User: The target is ATP synthase subunit delta from Nitrospirota: MKSRIIAERYASALLNVAKNRGEMENVLGEMTFLKKLLSENPGLKRFLESPHITQEDKNSLVRKILSPILTKTSVNFLLLLVRKYRLLYLTEIIEEYQKVYDAEMSIQRADVTTVFPLDDTLIEKLSNTVERILKKHVKLCFYIDPKIIGGLIIRTPSLIIDGSIRRKLLDMRYTLSSLKVS

The starting nanobody, numbered sequentially along its chain, is: QVQLVESGGGLVQAGGSLRLSCAASGNISGFYRMGWYRQTPGSQRELVATIYSTSFSSAGNTNYVDSVKGRFTISGDNAKNTVYLQMSSLKPEDTAVYYCNLVELNLGKLEPYDYWGQGTQVTVSS

Co-folded model of the target and the binder:
Amino acid sequence: MKSRIIAERYASALLNVAKNRGEMENVLGEMTFLKKLLSENPGLKRFLESPHITQEDKNSLVRKILSPILTKTSVNFLLLLVRKYRLLYLTEIIEEYQKVYDAEMSIQRADVTTVFPLDDTLIEKLSNTVERILKKHVKLCFYIDPKIIGGLIIRTPSLIIDGSIRRKLLDMRYTLSSLKVS
Amino acid sequence: QVQLVESGGGLVQAGGSLRLSCAASGNISGFYRMGWYRQTPGSQRELVATIYSTSFSSAGNTNYVDSVKGRFTISGDNAKNTVYLQMSSLKPEDTAVYYCNLVELNLGKLEPYDYWGQGTQVTVSS
């Protein structure tokens, strides 16, 4: 709870700075890049989050390694987090930035889980259908999970549509159990 | 060593379209930014568009200069280490040499590397 409140505060501040500079989408891409970089490089993540590494050493790494690939807005934000001892919240801040960005742009995320990748035609039809249902601009994010057996699952914060074969088999099992009770 | 090979430039009439591509070869880490810059004689090289290697498979997460927003689209193909610039509704003001750029983050050396292509001419006639 405390970490989420802190993360929301910093993410909103970052969004406001990025908005004033016309950089909201670019900063989102840079934060996404950072999140993946840290998740795939645990040594770097531990270095940046460690209380035993000096602020000077963290600043040096940020300026030397990240400054050439990121914009000044994202670099200055990281240096602020070093100064405020908030780097341990970086992943949560990035996740909150995605949420405040989507709210600012009136974008609804919909997570789509399938067994196999969908072709482009089906993706387009799905996007159009979900946009009609939600009456919002929708960004589809795709995930593969063979455990659903077939079909698809669509998730938003307000709605879950489970059209998987797994769900149908579970529903059939429940129905058969109810009929046998008598 | 990373080498960048640009293609797709040429002459086109105003309102037309071109597609630039840039293929990166050599040993490249999984963490890099590719992009397009352009330059007219007597001017500094201007950013056109960039895309991060982590965003090639995802929608969004690109950066465009204001003068090309809505007209140009950058995209990438991780399997080929190739980035594309689809340019539409071209204007005479888009006439320039377009350069491919790659900034590679190599954590083993704790130092980023900056690579440039030779450039490809785009000419938009009125």

Model: All structures and outcomes here are computed predictions of the binding interface, not measurements.

User: The first mutant changes glycine 30 to lysine in CDR1 and tyrosine 52 to leucine in CDR2. Gly30 has no steady contact, while Tyr52 lies against the target's Glu30, Phe33 and Leu70, hydrogen-bonding to Glu30 and the Ile69 backbone. What happens?

Model: It ranks better than the start and becomes the incumbent. Lys30 forms a salt bridge with the target's Glu40, and Leu52 still meets Glu30 and Phe33, without the hydrogen bonds. The binder's Arg33 shifts its hydrogen bond from the target's Ile69 backbone to that of Pro68, and its Leu110 reaches Leu61. Either substitution could account for the gain.

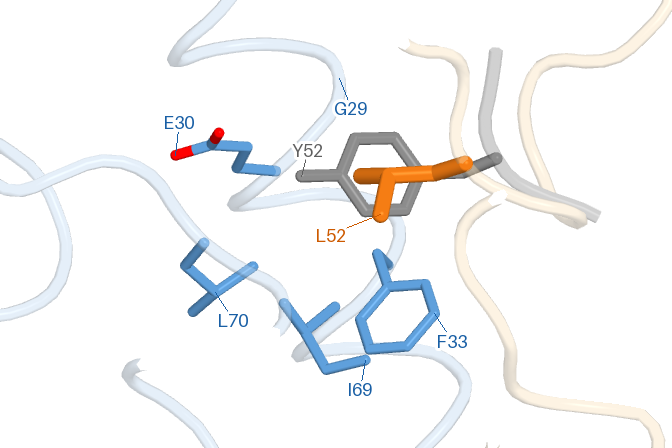
Tyrosine 52 to leucine near the target's Glu30 and Phe33, with the old side chain gray, the new one orange and target residues blue. Dashes in these pictures mark polar contacts in a single prediction; the discussion ignores those that don't recur across predictions.

User: What about phenylalanine 31 to aspartate? This CDR1 ring rests on the target's Phe33, Lys36, Leu37 and Glu40.

Model: The mutant ranks far lower, and no reliable binding mode emerges. Aspartate probably fails to cover the hydrophobic patch, and it would bring negative charge near Glu40.

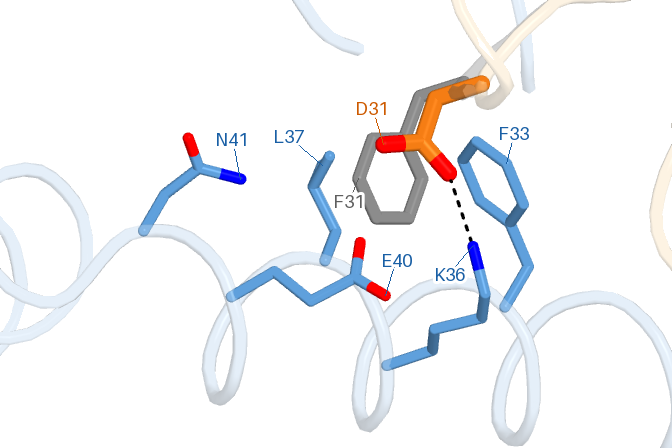
Phenylalanine 31 to aspartate, with the target's Phe33, Lys36, Leu37 and Glu40.

User: Suppose we change lysine 30 to proline and leucine 52 to aspartate. Lys30 pairs with the target's Glu40, and Leu52 touches its Glu30 and Phe33.

Model: That is predicted to weaken binding greatly, leaving the complex uncertain. Aspartate could repel the target's Glu30, and proline could distort CDR1, but their effects cannot be separated.

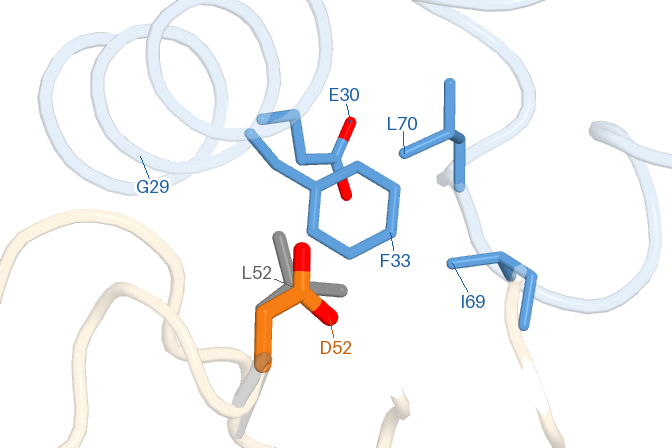
Leucine 52 to aspartate, overlaid on the earlier pose near the target's Glu30 and Phe33.

User: In CDR3, Leu105 sits against the target's Leu37 and Ile65. How does leucine 105 to arginine do?

Model: It underperforms badly in silico, with no convincing placement on the target. The likely cost is burying a charge between hydrophobic helix residues that cannot compensate for it.

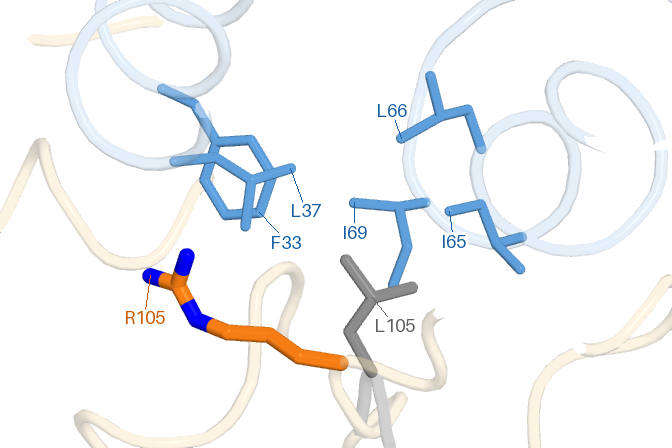
Leucine 105 to arginine, overlaid on the earlier pose among the target's Leu37, Ile65 and Ile69.

User: And phenylalanine 31 to valine, at the ring covering the target's Phe33, Lys36, Leu37 and Glu40?

Model: This ranks far worse. Val31 makes no lasting contact. The binder's Thr54 loses the target's Phe33 and its Leu105 loses Leu37, although Leu110 gains Ile65. Being hydrophobic seems insufficient here, as valine is probably too short to span the patch.

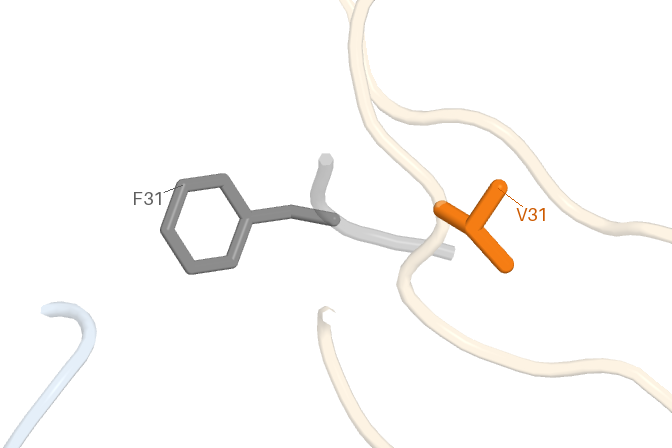
Phenylalanine 31 to valine, with the old binder overlaid on the new pose and no target residue near enough to draw.

User: Take leucine 107 to tyrosine with proline 112 to leucine, both in CDR3. Leu107 contacts the target's Leu37 and Asn41, and Pro112 its Lys64, Ile65 and Pro68.

Model: The pair is predicted to diminish binding sharply, and the nanobody finds no dependable position. Both side chains grow, so crowding at either site is plausible.

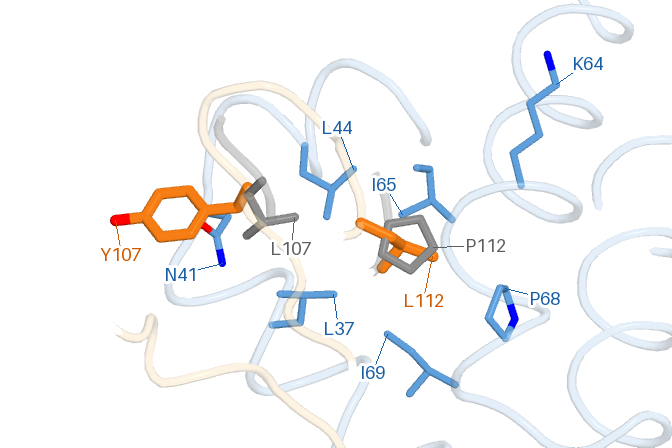
Leucine 107 to tyrosine and proline 112 to leucine, with the target's Leu37, Asn41, Lys64, Ile65 and Pro68.

User: How about valine 103 to threonine and glutamate 111 to lysine, also in CDR3? Val103 touches the target's Pro68 and Ile69, and Glu111 forms a salt bridge with its Lys64.

Model: The ranking is about the same, so the incumbent stays. Thr103 keeps both contacts, presumably because it resembles valine in shape. Lys111 only grazes the target's Lys64 and Ile65. The binder's Leu110 loses Leu61, and its Lys30 comes near the like-charged Lys36. The lost salt bridge appears dispensable in this setting.

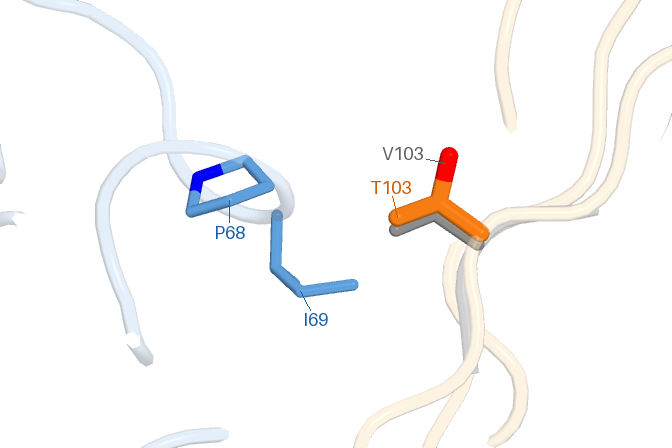
Valine 103 to threonine beside the target's Pro68 and Ile69.

User: What does proline 112 to alanine do? The proline lies against the target's Lys64, Ile65 and Pro68.

Model: It outperforms the incumbent in silico and replaces it. Ala112 keeps only Pro68, while the binder's Arg33 regains its hydrogen bond to the target's Ile69 backbone. A smaller, less constrained residue may let the loops settle more favorably.

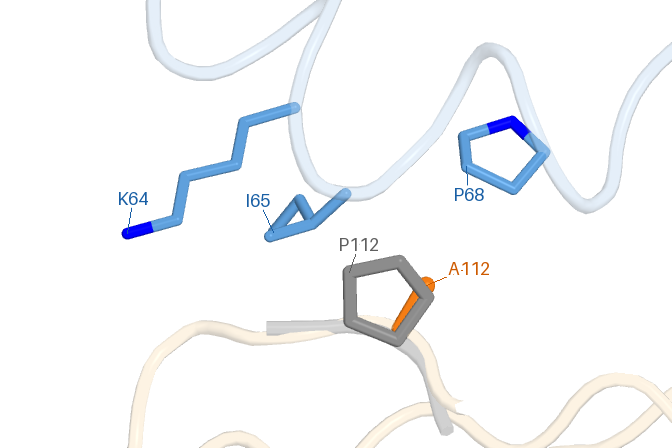
Proline 112 to alanine, with the target's Lys64, Ile65 and Pro68.

User: Next is threonine 54 to tyrosine with alanine 112 to leucine. Thr54, in CDR2, meets the target's Phe33 and Lys36, and Ala112 meets its Pro68.

Model: This mutant ranks much lower and has no credible docked arrangement. Both mutants carrying Leu112 fare poorly, which suggests limited room there, but each has a second bulky substitution that could be responsible.

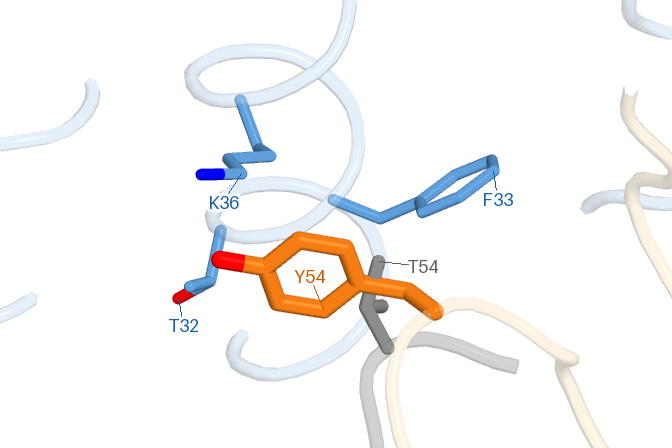
Threonine 54 to tyrosine near the target's Thr32, Phe33 and Lys36.

User: What if we change leucine 107 to glycine, where the leucine touches the target's Leu37 and Asn41?

Model: Predicted binding weakens greatly, and the complex is no longer confidently modelled. Glycine removes the whole side chain and frees the backbone, so CDR3 may become too flexible to hold its shape.

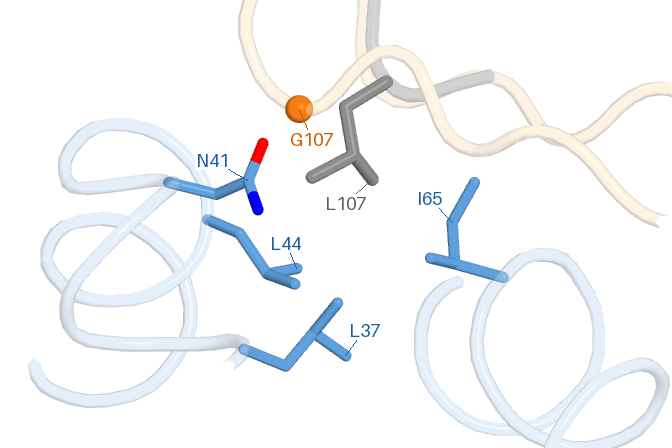
Leucine 107 to glycine, with the target's Leu37, Asn41 and Leu44.

User: Consider lysine 30 to glycine with phenylalanine 31 to leucine. Lys30 bridges to the target's Glu40, and Phe31 covers its Phe33, Lys36, Leu37 and Glu40.

Model: Together they rank far worse, with no trustworthy pose. The starting design docks with Gly30, so suspicion falls on losing the flat aromatic ring, though this mutant does not isolate that.

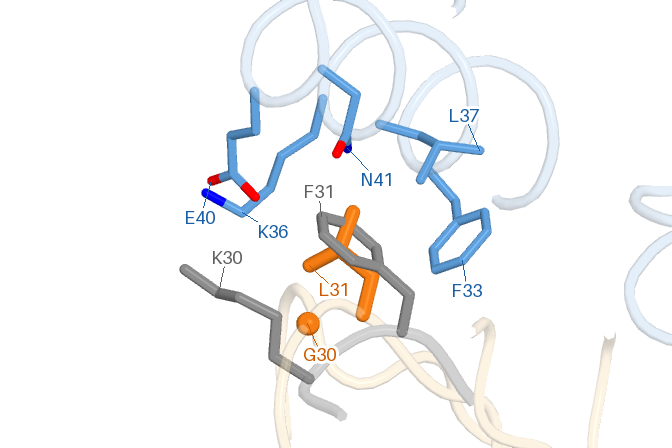
Lysine 30 to glycine and phenylalanine 31 to leucine, near the target's Phe33, Lys36, Leu37 and Glu40.

User: And phenylalanine 31 to histidine with leucine 107 to lysine? Phe31 occupies that same patch, and Leu107 contacts the target's Leu37 and Asn41.

Model: The mutant underperforms by a wide margin in silico. His31 retains the target's Phe33, Lys36 and Glu40 and hydrogen-bonds to Glu40, but misses Leu37. Lys107 merely brushes Glu40 and Asn41. The binder's Lys30 loses its salt bridge and its Leu105 loses Ile69, while residues 110 to 112 gain contacts. Leaving Leu37 less covered by hydrophobic groups may outweigh those gains.

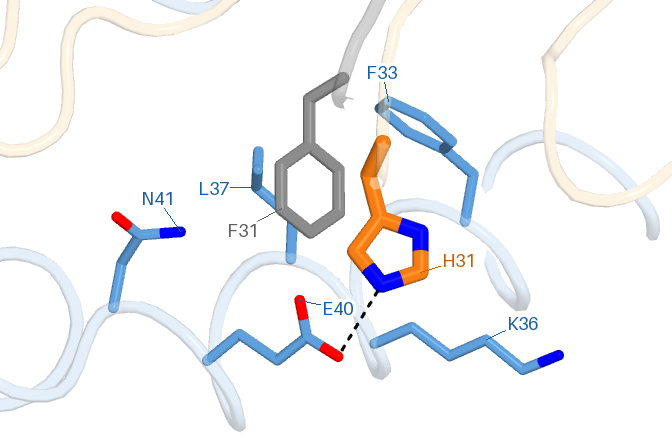
Phenylalanine 31 to histidine, with the target's Phe33, Lys36, Leu37 and Glu40.

User: How do lysine 30 to serine and leucine 52 to valine fare? Lys30 pairs with the target's Glu40, and Leu52 rests on its Glu30 and Phe33.

Model: They rank roughly level with the incumbent and are not kept. Ser30 has no stable contact, and Val52 touches only the target's Phe33. Framework contacts shift, the binder's Arg33 loses its hydrogen bond, and its Leu107 leaves the target's Leu37. Neither the Lys30 salt bridge nor leucine's extra length at 52 looks essential.

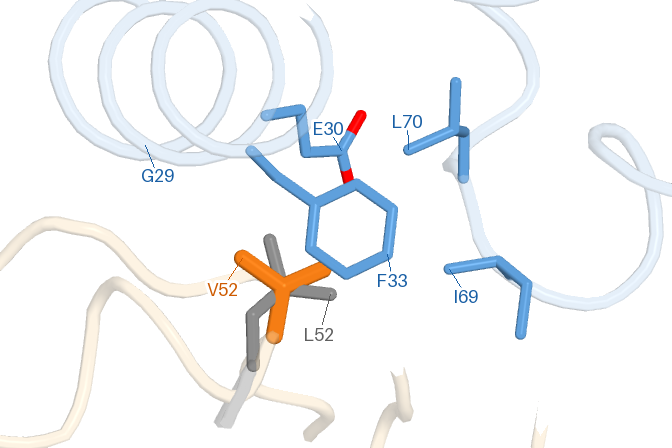
Leucine 52 to valine near the target's Glu30 and Phe33.

User: The binder's Arg33, in CDR1, lies against the target's Ile69 and hydrogen-bonds to its backbone. What about arginine 33 to valine?

Model: That ranks far lower. Val33 still touches Ile69 but cannot make the hydrogen bond, and the framework's Asn63 loses the target's Asn26. Other mutants lack that bond at little cost, so arginine's reach and positive charge may matter more broadly.

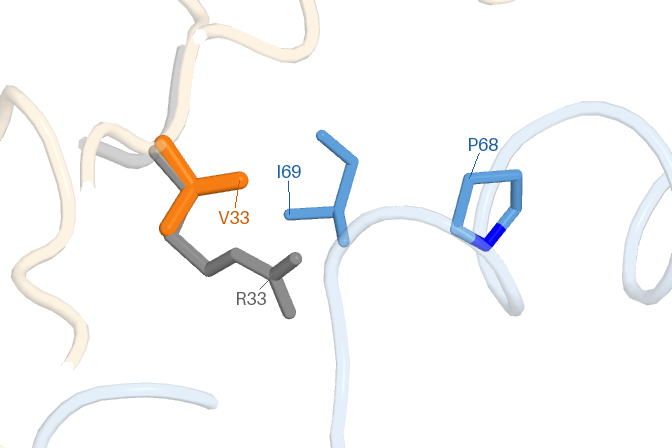
Arginine 33 to valine beside the target's Pro68 and Ile69.

User: Now take asparagine 106 to aspartate and leucine 107 to alanine, in CDR3. Asn106 has no consistent contact, and Leu107 meets the target's Leu37 and Asn41.

Model: This is predicted to strengthen binding, and it becomes the incumbent. Asp106 makes no steady contact either, and Ala107 touches only Asn41. Salt bridges appear from the binder's Arg33 to the target's Glu30 and from its Glu111 to Lys64, while Asn63 loses the target's Asn26. The local contacts do not explain the gain, and neither substitution can be credited alone. Alanine may preserve a loop shape that glycine cannot.

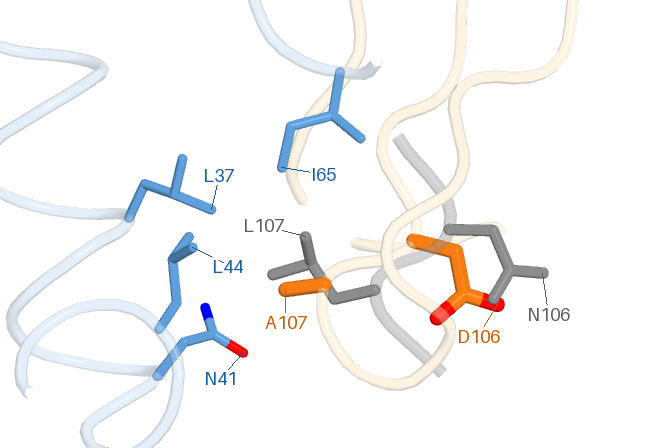
Asparagine 106 to aspartate and leucine 107 to alanine, near the target's Leu37, Asn41 and Leu44.

User: What of leucine 105 to arginine with leucine 110 to isoleucine? Leu105 now contacts the target's Leu37, Ile65 and Ile69. Leu110, also in CDR3, touches Leu61, and its backbone hydrogen-bonds to Lys64.

Model: The ranking is far worse, and the docking is unresolved. Arg105 is similarly damaging alone, so a buried charge is the likely cause, and little can be learned about Ile110.

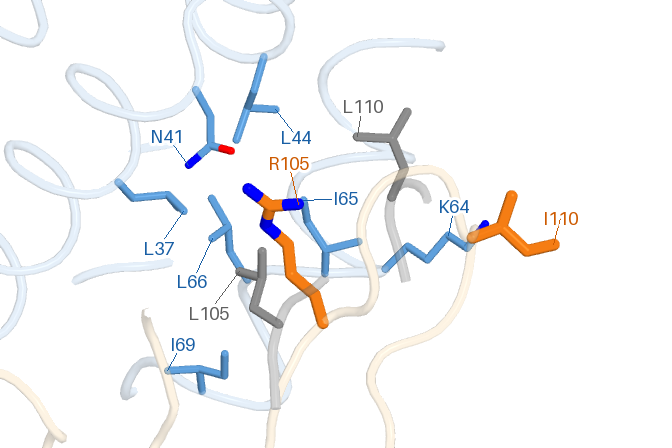
Leucine 105 to arginine and leucine 110 to isoleucine, overlaid on the earlier pose near the target's Leu37, Lys64, Ile65 and Ile69.

User: Suppose we change arginine 33 to tyrosine and leucine 110 to lysine. Arg33 engages the target's Glu30 and Ile69, and Leu110 its Leu61 and Lys64.

Model: They are predicted to diminish binding severely, with no well-supported pose. Tyrosine cannot form the salt bridge to Glu30, and lysine would put charge beside hydrophobic Leu61 and positive Lys64. Either could be enough.

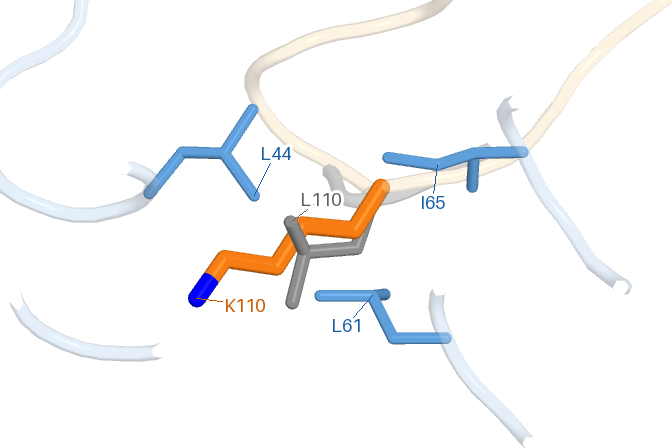
Leucine 110 to lysine, overlaid on the earlier pose near the target's Leu44, Leu61 and Ile65.

User: And glutamate 111 to threonine? Glu111 forms a salt bridge with the target's Lys64.

Model: It ranks much lower, and the binding mode becomes uncertain. The lost bridge is an incomplete explanation, since the earlier mutant with Lys111 holds its rank. Threonine's short, branched side chain may disturb the loop, or this incumbent may depend more on the bridge.

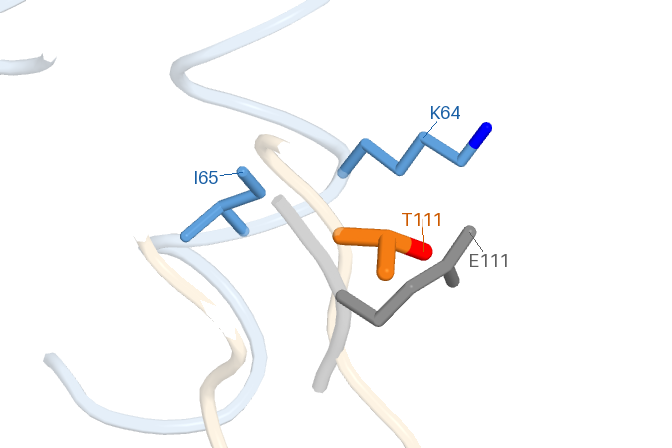
Glutamate 111 to threonine beside the target's Lys64 and Ile65.

User: Which design is best overall, and what does this target want from a binder?

Model: The best combines glycine 30 to lysine, tyrosine 52 to leucine, asparagine 106 to aspartate, leucine 107 to alanine and proline 112 to alanine. It ranks far better than the start, with a moderately confident predicted interface.

Its sequence is: QVQLVESGGGLVQAGGSLRLSCAASGNISKFYRMGWYRQTPGSQRELVATILSTSFSSAGNTNYVDSVKGRFTISGDNAKNTVYLQMSSLKPEDTAVYYCNLVELDAGKLEAYDYWGQGTQVTVSS

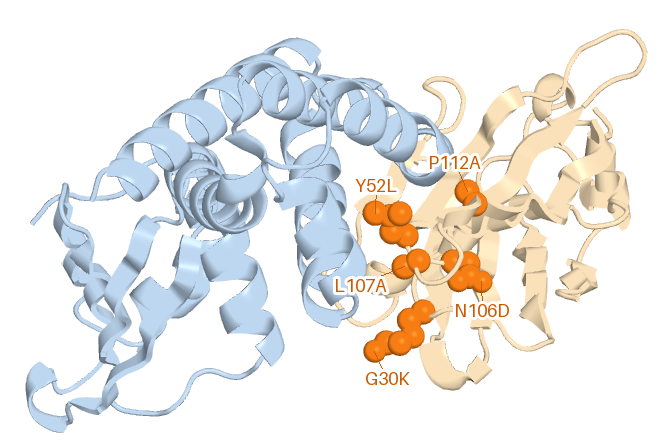
The whole final complex, with the target pale blue, the binder pale orange and side chains that differ from the start as orange spheres.

The predictions favor hydrophobic coverage of the target's helices, with phenylalanine at binder position 31 over Phe33 and Leu37, and leucine at 105 against Leu37, Ile65 and Ile69. Around that core, they favor arginine at 33, reaching the target's Glu30 and Ile69 backbone, and glutamate at 111, facing Lys64. Leucine or valine suits 52, valine or threonine suits 103, and the best design keeps Leu110 against the target's Leu61. Alanine is favored at 112, and at 107 alongside Asp106, while the Lys30 salt bridge appears optional.

They disfavor replacing Phe31 or Arg33, and placing arginine at 105, glycine at 107 or threonine at 111. Bulky residues at 54, 107 and 112, proline at 30, aspartate at 52 and lysine at 107 or 110 also look risky, though that evidence comes only from paired substitutions.